# Sixteen candidates at a helical interface on Nitrogen regulatory protein

The target is Nitrogen regulatory protein from Legionella, and the binder is an 88-residue minibinder. Nothing here is measured in a laboratory: the structures are modelled, and each effect is judged by how a structure prediction model rates the interface.

Target sequence: MQLAHVLNARTVCIDSTCQSRTAVLLKISQLISNSYPELDAQQLFDAYWRRENLGSTTIGQGVTIPHIRTGNISTAKACVLKLLNPIDFGAEDKQPVDLVIALVVPEDKIDEHLQLLRTIIKQFSDAPFREQCRHTASDEHLYKLLIGRSIGMELA

Starting design: MNAFELFFLLLNNKSEEVRQIARFFFSVFIDYAEDAEEDGGDDDDDDDDDLEEFYEDFLNYFMKVLKEIFNDFNDEEVFELFDEYFNQ

Computed backbone of the complex, before any changes:
Amino acid sequence: MQLAHVLNARTVCIDSTCQSRTAVLLKISQLISNSYPELDAQQLFDAYWRRENLGSTTIGQGVTIPHIRTGNISTAKACVLKLLNPIDFGAEDKQPVDLVIALVVPEDKIDEHLQLLRTIIKQFSDAPFREQCRHTASDEHLYKLLIGRSIGMELA
Amino acid sequence: MNAFELFFLLLNNKSEEVRQIARFFFSVFIDYAEDAEEDGGDDDDDDDDDLEEFYEDFLNYFMKVLKEIFNDFNDEEVFELFDEYFNQ
Repeated sequence: MQLAHVLNARTVCIDSTCQSRTAVLLKISQLISNSYPELDAQQLFDAYWRRENLGSTTIGQGVTIPHIRTGNISTAKACVLKLLNPIDFGAEDKQPVDLVIALVVPEDKIDEHLQLLRTIIKQFSDAPFREQCRHTASDEHLYKLLIGRSIGMELA
Repeated sequence: MNAFELFFLLLNNKSEEVRQIARFFFSVFIDYAEDAEEDGGDDDDDDDDDLEEFYEDFLNYFMKVLKEIFNDFNDEEVFELFDEYFNQ
């Protein structure tokens, strides 16, 4: 399973407004709820906040993967937020976060959850890929990059 | 060696990247374990024997996925730790 299968253009955003970890968790909750009205933004925020307090969701190099489970969906959903103002999430490597890949997954599909986490970690552990994400100038370009469209060679 | 001993060694690896990923997946593991315990109300957590069959299936699959993730790091020490875990 790949990020492209669970990502929606409406849940991909380059953000300049968030100034705290709490604001990031609220922003991803609102973006997900706006695209998937069956998922309540306050309930998503409360779940993301509780999960974050359990233990860090950072994987280093400015990347965090907030993830929660719910019984209200049958397929996983994702939200990607690129932060123009990097935010401290307490990462071990002490790098502030500018790439947020948020997940909400069906609570009874552990296989799907673990494989999705593996895929995202592998993809975002690649320094060239992170740099490509960081160099996108619009939500549309970021979305196309994330779903595997060839953005970097378009200008040729 | 058991899963907690493996996590302990990964969490103390000299590589920040290994430690960060180990911490991430340790918290994933705990999150699933807490779901099993929400109805019990017991805060002295060891592995819950009432969930032994589910825990064993989950743990086996979880550790295989974790091995694949860490194989991508090309760290020989880490690879040997997982070999020891699965060959015991």

## The site

The target offers a nonpolar surface made by I59, I65, I110, L114, L117 and I121, with H67 beside it. Charges surround it: basic R51, R69, R118 and K122, and acidic E92, D93 and D111. The binder covers this site with two helices. Helix 2 carries the contact residues from E16 to D35, and helix 3 those from F58 onward.

Each candidate below is compared with the baseline, the best design so far. At first, that is the starting design.

## E17→Q

E17 is on the binder's helix 2. What does replacing its acid with the matching neutral amide do?

Almost nothing: the candidate is predicted to bind about as well as the baseline, which stays. E17 only grazes the target's S125, and Q17 has no lasting contact at all. With so little interaction at stake, the loss of a charge probably matters little here.

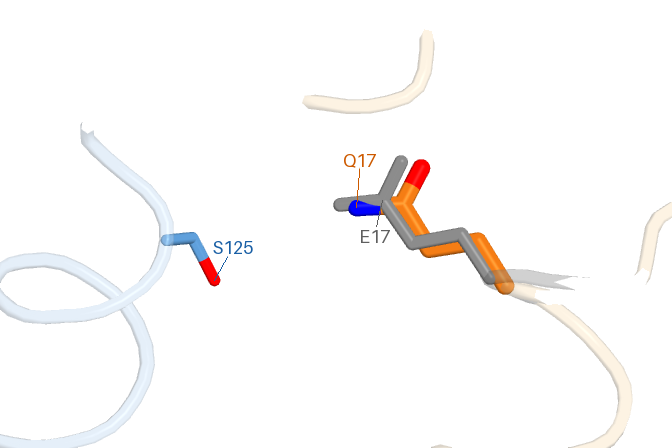
Close-up of E17→Q, with the old side chain gray, the new one orange and the target's S125 blue. Each close-up shows one of several predicted models, with close polar atoms joined by dashes; the text counts only contacts that most of the models share.

## F24→W

F24 is in the middle of helix 2. Can a larger aromatic side chain take its place?

The candidate is a far poorer predicted binder, and the baseline is kept. F24 touches the target's T57, I59, I65, H67, L117 and I121. W24 touches all six and adds a hydrogen bond to the backbone of T57, so the contact list alone does not explain the drop. A plausible reason is size: tryptophan may be too bulky for a space that phenylalanine fills.

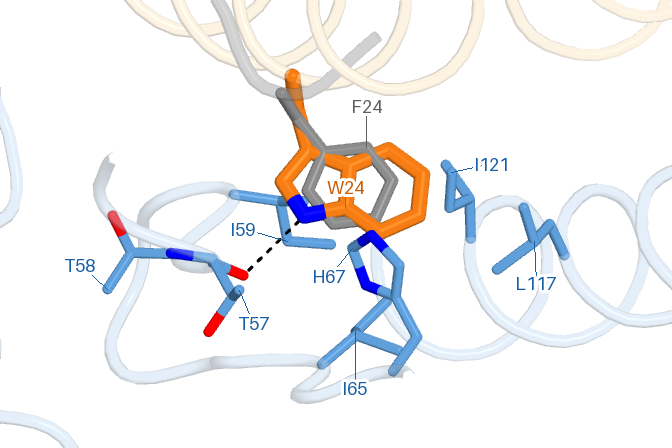
Close-up of F24→W with the target's T57, T58, I59, I65, H67, L117 and I121.

## Y32→M / F58→Y

Y32 is on helix 2 and F58 at the start of helix 3. What happens when one aromatic becomes a flexible nonpolar chain and the other gains a hydroxyl?

The pair is computed to be neutral, so the baseline is unchanged. Y32 contacts the target's R69, I110 and H113 and hydrogen-bonds to H113. M32 gives up that bond and R69, but keeps I110 and H113 and reaches L114. Y58 holds I110 just as F58 does. Methionine's nonpolar contacts may make up for the lost hydrogen bond, though the pair cannot show what each replacement does alone.

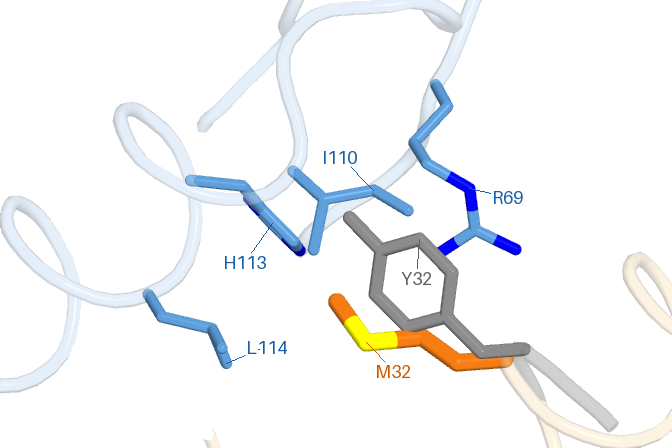
Close-up of Y32→M with the target's R69, I110, H113 and L114.

## Q20→N / F58→Y

Q20 is on helix 2, facing the target's loops. What if it is shortened by one carbon while F58→Y is made again?

This candidate outperforms the baseline in silico and becomes the new baseline, carrying N20 and Y58. The contacts do not explain why. Q20 hydrogen-bonds to T58 and touches I59, G60 and E92, whereas N20 keeps only I59. Y58 still rests on I110. Elsewhere, the binder's D72 gains a salt bridge with K122, but the same bridge appears in the unfavorable F24→W candidate, so it is no proof of a cause. Credit belongs to the pair.

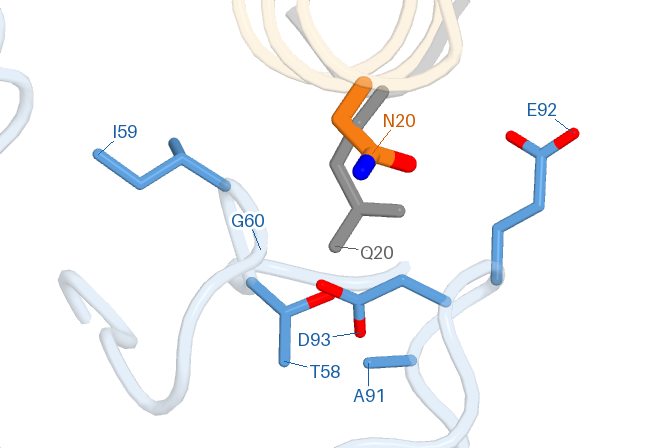
Close-up of Q20→N with the target's T58, I59, G60, A91, E92 and D93.

## D35→E / F62→V

D35 is near the end of helix 2, and F62 is on helix 3. What follows from lengthening the acid and trimming the aromatic?

The candidate underperforms in silico, and the baseline stands. E35 keeps the salt bridge that D35 makes with the target's R69. At the other position, F62 covers I110 and L114, while V62 has no steady contact. The smaller side chain probably leaves nonpolar surface less well covered, but this pair alone cannot assign the blame.

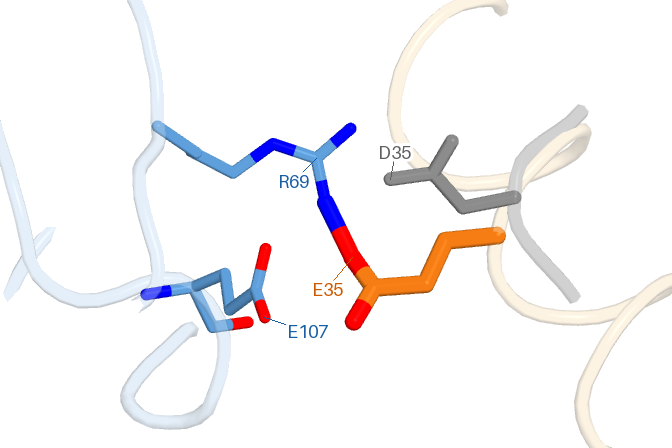
Close-up of D35→E with the target's R69 and E107.

## F24→S

Back at position 24, can a small polar side chain do the work?

No: it is computed to be unfavorable, and F24 remains in the baseline. The six contacts of F24 shrink to a light brush against the target's R51, S56, T57 and H67. New hydrogen bonds from the binder's E16 to the backbone of D93 and from E17 to S125 do not rescue the prediction. Serine is likely too small and too polar to replace the ring against I59, I65, L117 and I121.

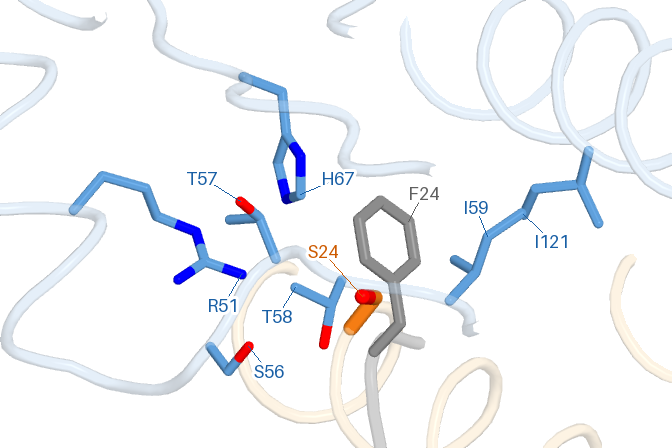
Close-up of F24→S with the target's R51, S56, T57, T58, I59, H67 and I121.

## N20→H / F24→M

Both positions are on helix 2. Does a ring at 20 combine well with a flexible nonpolar chain at 24?

The pair is predicted to bind worse, so neither replacement is carried forward. H20 makes more contacts than N20, touching the target's T58, I59, G60, E92 and D93 and hydrogen-bonding to the backbone of E92. M24 keeps I59, H67 and I121 but loses T57, I65 and L117. Methionine is nonpolar but not aromatic, and may cover this patch less fully. The share due to H20 is unresolved.

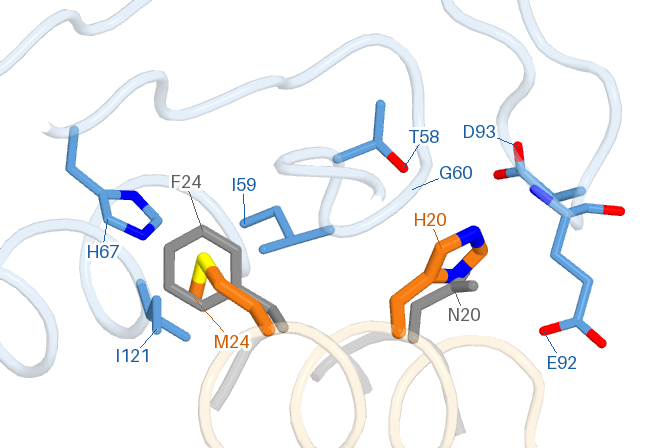
Close-up of F24→M and N20→H with the target's T58, I59, G60, H67, E92, D93 and I121.

## Y58→K

Y58, now in the baseline, begins the contact stretch of helix 3. What does a long basic side chain do there?

The prediction barely moves, and the baseline keeps Y58. Both side chains touch the target's I110, and K58 adds a salt bridge with D111. That opposite-charge pairing may offset the loss of the aromatic ring.

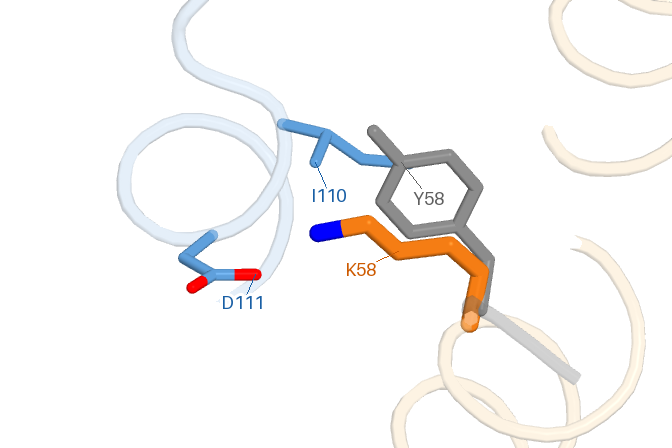
Close-up of Y58→K with the target's I110 and D111.

## F24→D

Position 24 lies within reach of the target's basic R51. Could an acid succeed there?

It is a much poorer predicted binder, and the baseline is retained. D24 does form a salt bridge with R51 and a hydrogen bond to H67, yet it loses T57, I59, I65, L117 and I121. The binder's V28 also loses H67 and L117. A charge set against a largely nonpolar patch probably costs more than the new polar contacts return.

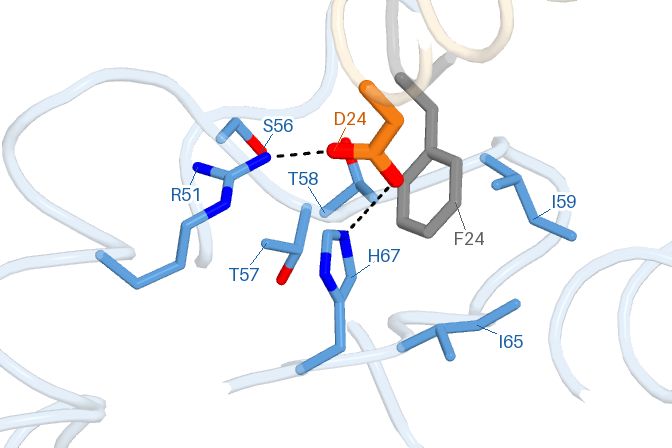
Close-up of F24→D with the target's R51, S56, T57, T58, I59, I65 and H67.

## D31→A / Y61→K

D31 is on helix 2 and Y61 on helix 3. What if one loses its charge as the other gains one?

The combination scores level with the baseline, which does not change. D31 has a salt bridge and a backbone hydrogen bond to the target's R69 and also touches L54; A31 only skims this area. Y61 touches D111 and L114 and hydrogen-bonds to Q115, while K61 contacts I110 and forms a salt bridge with D111. One salt bridge is lost and another gained, which may balance out, but the separate effects remain unknown.

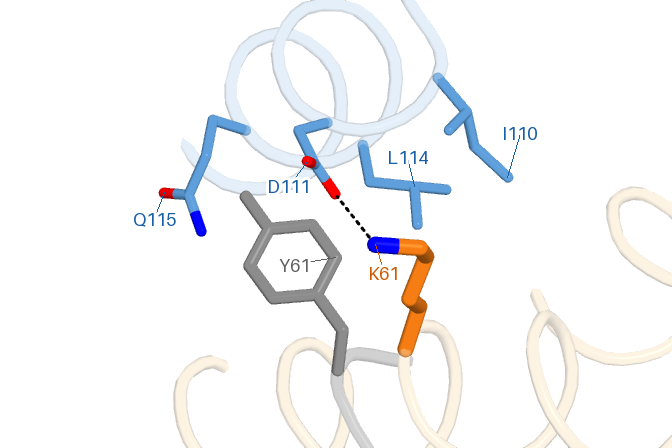
Close-up of Y61→K with the target's I110, D111, L114 and Q115.

## F24→W / I69→K

I69 is on helix 3. How does a basic side chain there fare alongside tryptophan at 24?

The candidate is predicted to bind far worse, and the baseline holds. Neither new side chain is placed reliably in the model, so its contacts cannot be read. In the baseline, I69 touches the target's R118 and I121. Lysine would bring a positive charge toward basic R118, a likely drawback, but F24→W is already very unfavorable alone, so I69→K cannot be judged.

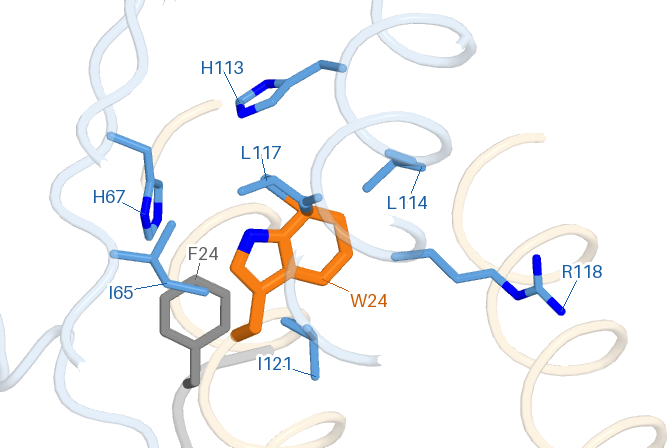
Close-up of F24→W with the target's I65, H67, H113, L114, L117, R118 and I121.

## F73→L

F73 is towards the end of the helix 3 contacts. Does a smaller nonpolar side chain serve here?

The candidate is a better predicted binder and becomes the new baseline, with L73 added to N20 and Y58. The direct contacts offer no clear reason: F73 rests on the target's S125, while L73 only skims I121, K122 and S125. Elsewhere, the binder's I30 gains L54, and Y61 exchanges its hydrogen bond to Q115 for one to D111. As a single replacement, F73→L does own this gain.

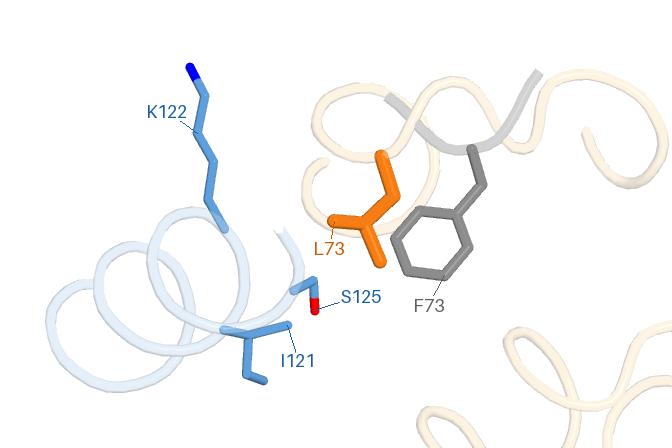
Close-up of F73→L with the target's I121, K122 and S125.

## Y32→Q / V65→F

Y32 is on helix 2 and V65 on helix 3. What happens with a polar chain at one and a large ring at the other?

This pair underperforms by a wide margin, leaving the baseline in place. Q32 merely grazes the residues that Y32 holds, and the hydrogen bond to the target's H113 is gone. F65 keeps L114 and adds R118, but Y58 and F62 both lose I110. The bulkier ring may disturb its neighbors, though the two replacements cannot be separated.

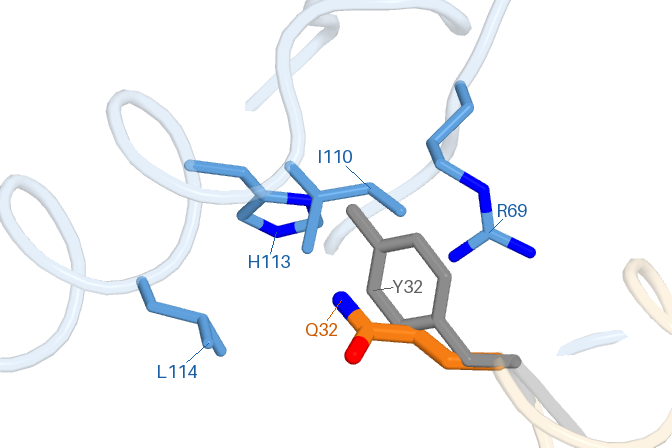
Close-up of Y32→Q with the target's R69, I110, H113 and L114.

## F62→V

F62→V has been seen beside D35→E. What does it do alone?

It is computed to be unfavorable, and F62 stays in the baseline. F62 touches the target's I110 and L114; V62 keeps only L114. Valine is nonpolar but smaller, so it likely covers less of the surface.

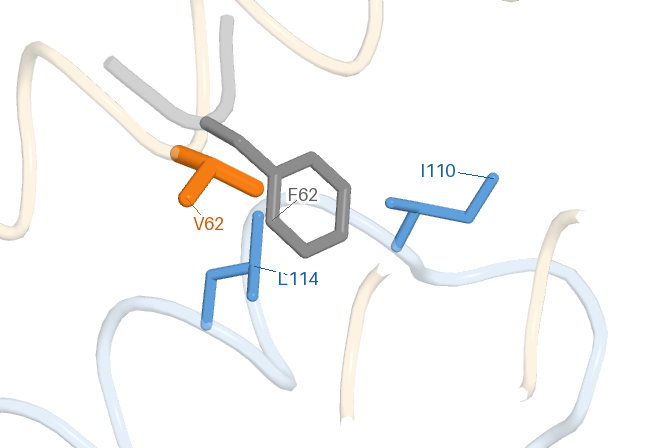
Close-up of F62→V with the target's I110 and L114.

## E16→Q / D39→K

E16 opens the helix 2 contacts, close to the acidic D93 of the target, while D39 lies beyond them. Does removing one acid and reversing another help?

The candidate is a far poorer predicted binder, so the baseline remains. E16 touches D93 despite the like charges, and Q16 touches both D93 and E92. Neither D39 nor K39 has a steady target contact. Easing a repulsion might be expected to help, so the contacts leave this result unexplained, and the pair hides which replacement is responsible.

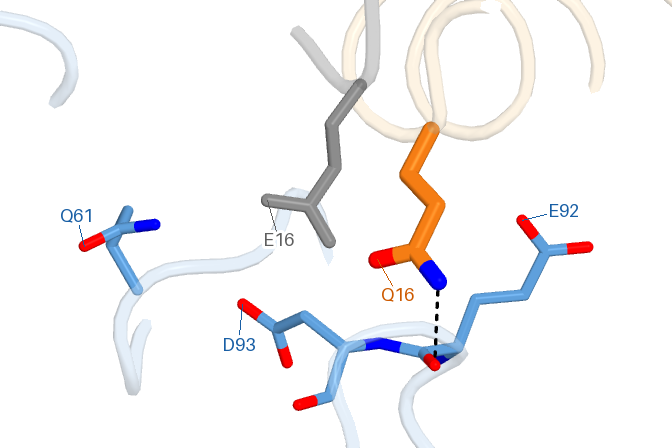
Close-up of E16→Q with the target's Q61, E92 and D93.

## V65→T

V65 is on helix 3. Can a side chain of similar size but greater polarity replace it?

It is predicted to bind far worse, and the baseline is unchanged. Both V65 and T65 touch the target's L114, so the difference is not in that contact. Threonine's hydroxyl is probably poorly suited to a nonpolar neighbor. The binder's F62 also loses I110.

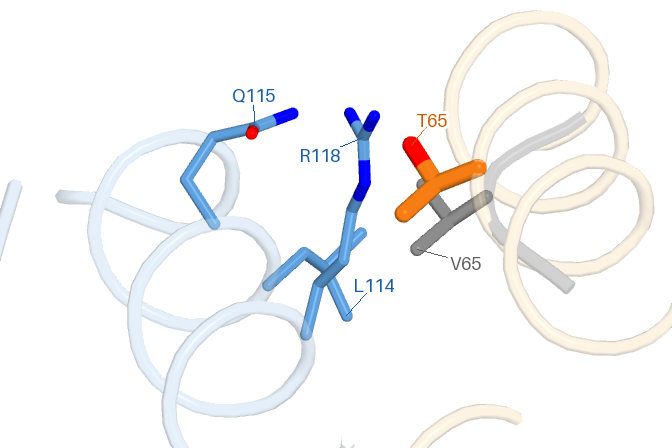
Close-up of V65→T with the target's L114, Q115 and R118.

## The design that results

The best design is the start with Q20→N, F58→Y and F73→L, and it is a better predicted binder than the start.

Final design: MNAFELFFLLLNNKSEEVRNIARFFFSVFIDYAEDAEEDGGDDDDDDDDDLEEFYEDYLNYFMKVLKEIFNDLNDEEVFELFDEYFNQ

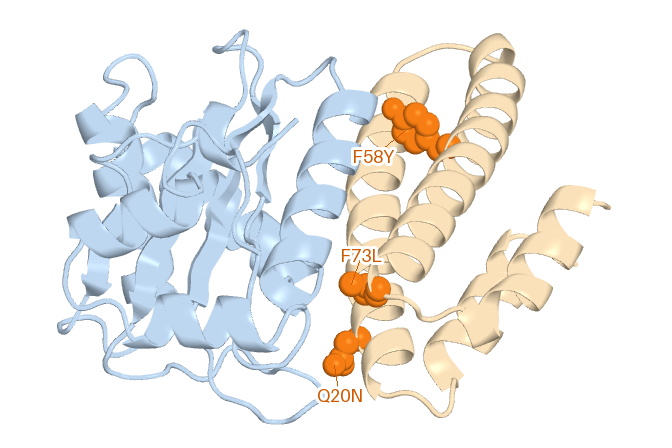
The whole final complex, with the target pale blue, the binder pale orange and the side chains that differ from the start shown as orange spheres.

## What this target wants from a binder

The predictions favor a nonpolar core of the right size. Position 24 is the clearest case: phenylalanine suits the patch around I59, I65, H67, L117 and I121, while tryptophan, serine and aspartate all do worse alone, and methionine does worse in a pair. New polar contacts do not make up for losing that fit.

On helix 3, the predictions favor phenylalanine at 62, over I110 and L114, and valine at 65, against L114. Threonine at 65 is best avoided, and phenylalanine there is doubtful, having been tried only beside Y32→Q. Leucine is favored over phenylalanine at 73.

The rim is more tolerant. Position 58 accepts tyrosine or lysine, both of which reach I110, and lysine can also pair with D111. At 32, methionine appears tolerable and glutamine doubtful, each judged only in a pair. Asparagine at 20 is supported only together with tyrosine at 58.

Charge calls for caution. Acids at 35, 68 and 72 face the basic R69 and R118, a sensible match, but the salt bridge from D31 may be dispensable, since its loss alongside Y61→K changes little. E16 is worth keeping for now despite its acidic neighbor D93, because the only candidate without it does far worse, for reasons still unresolved.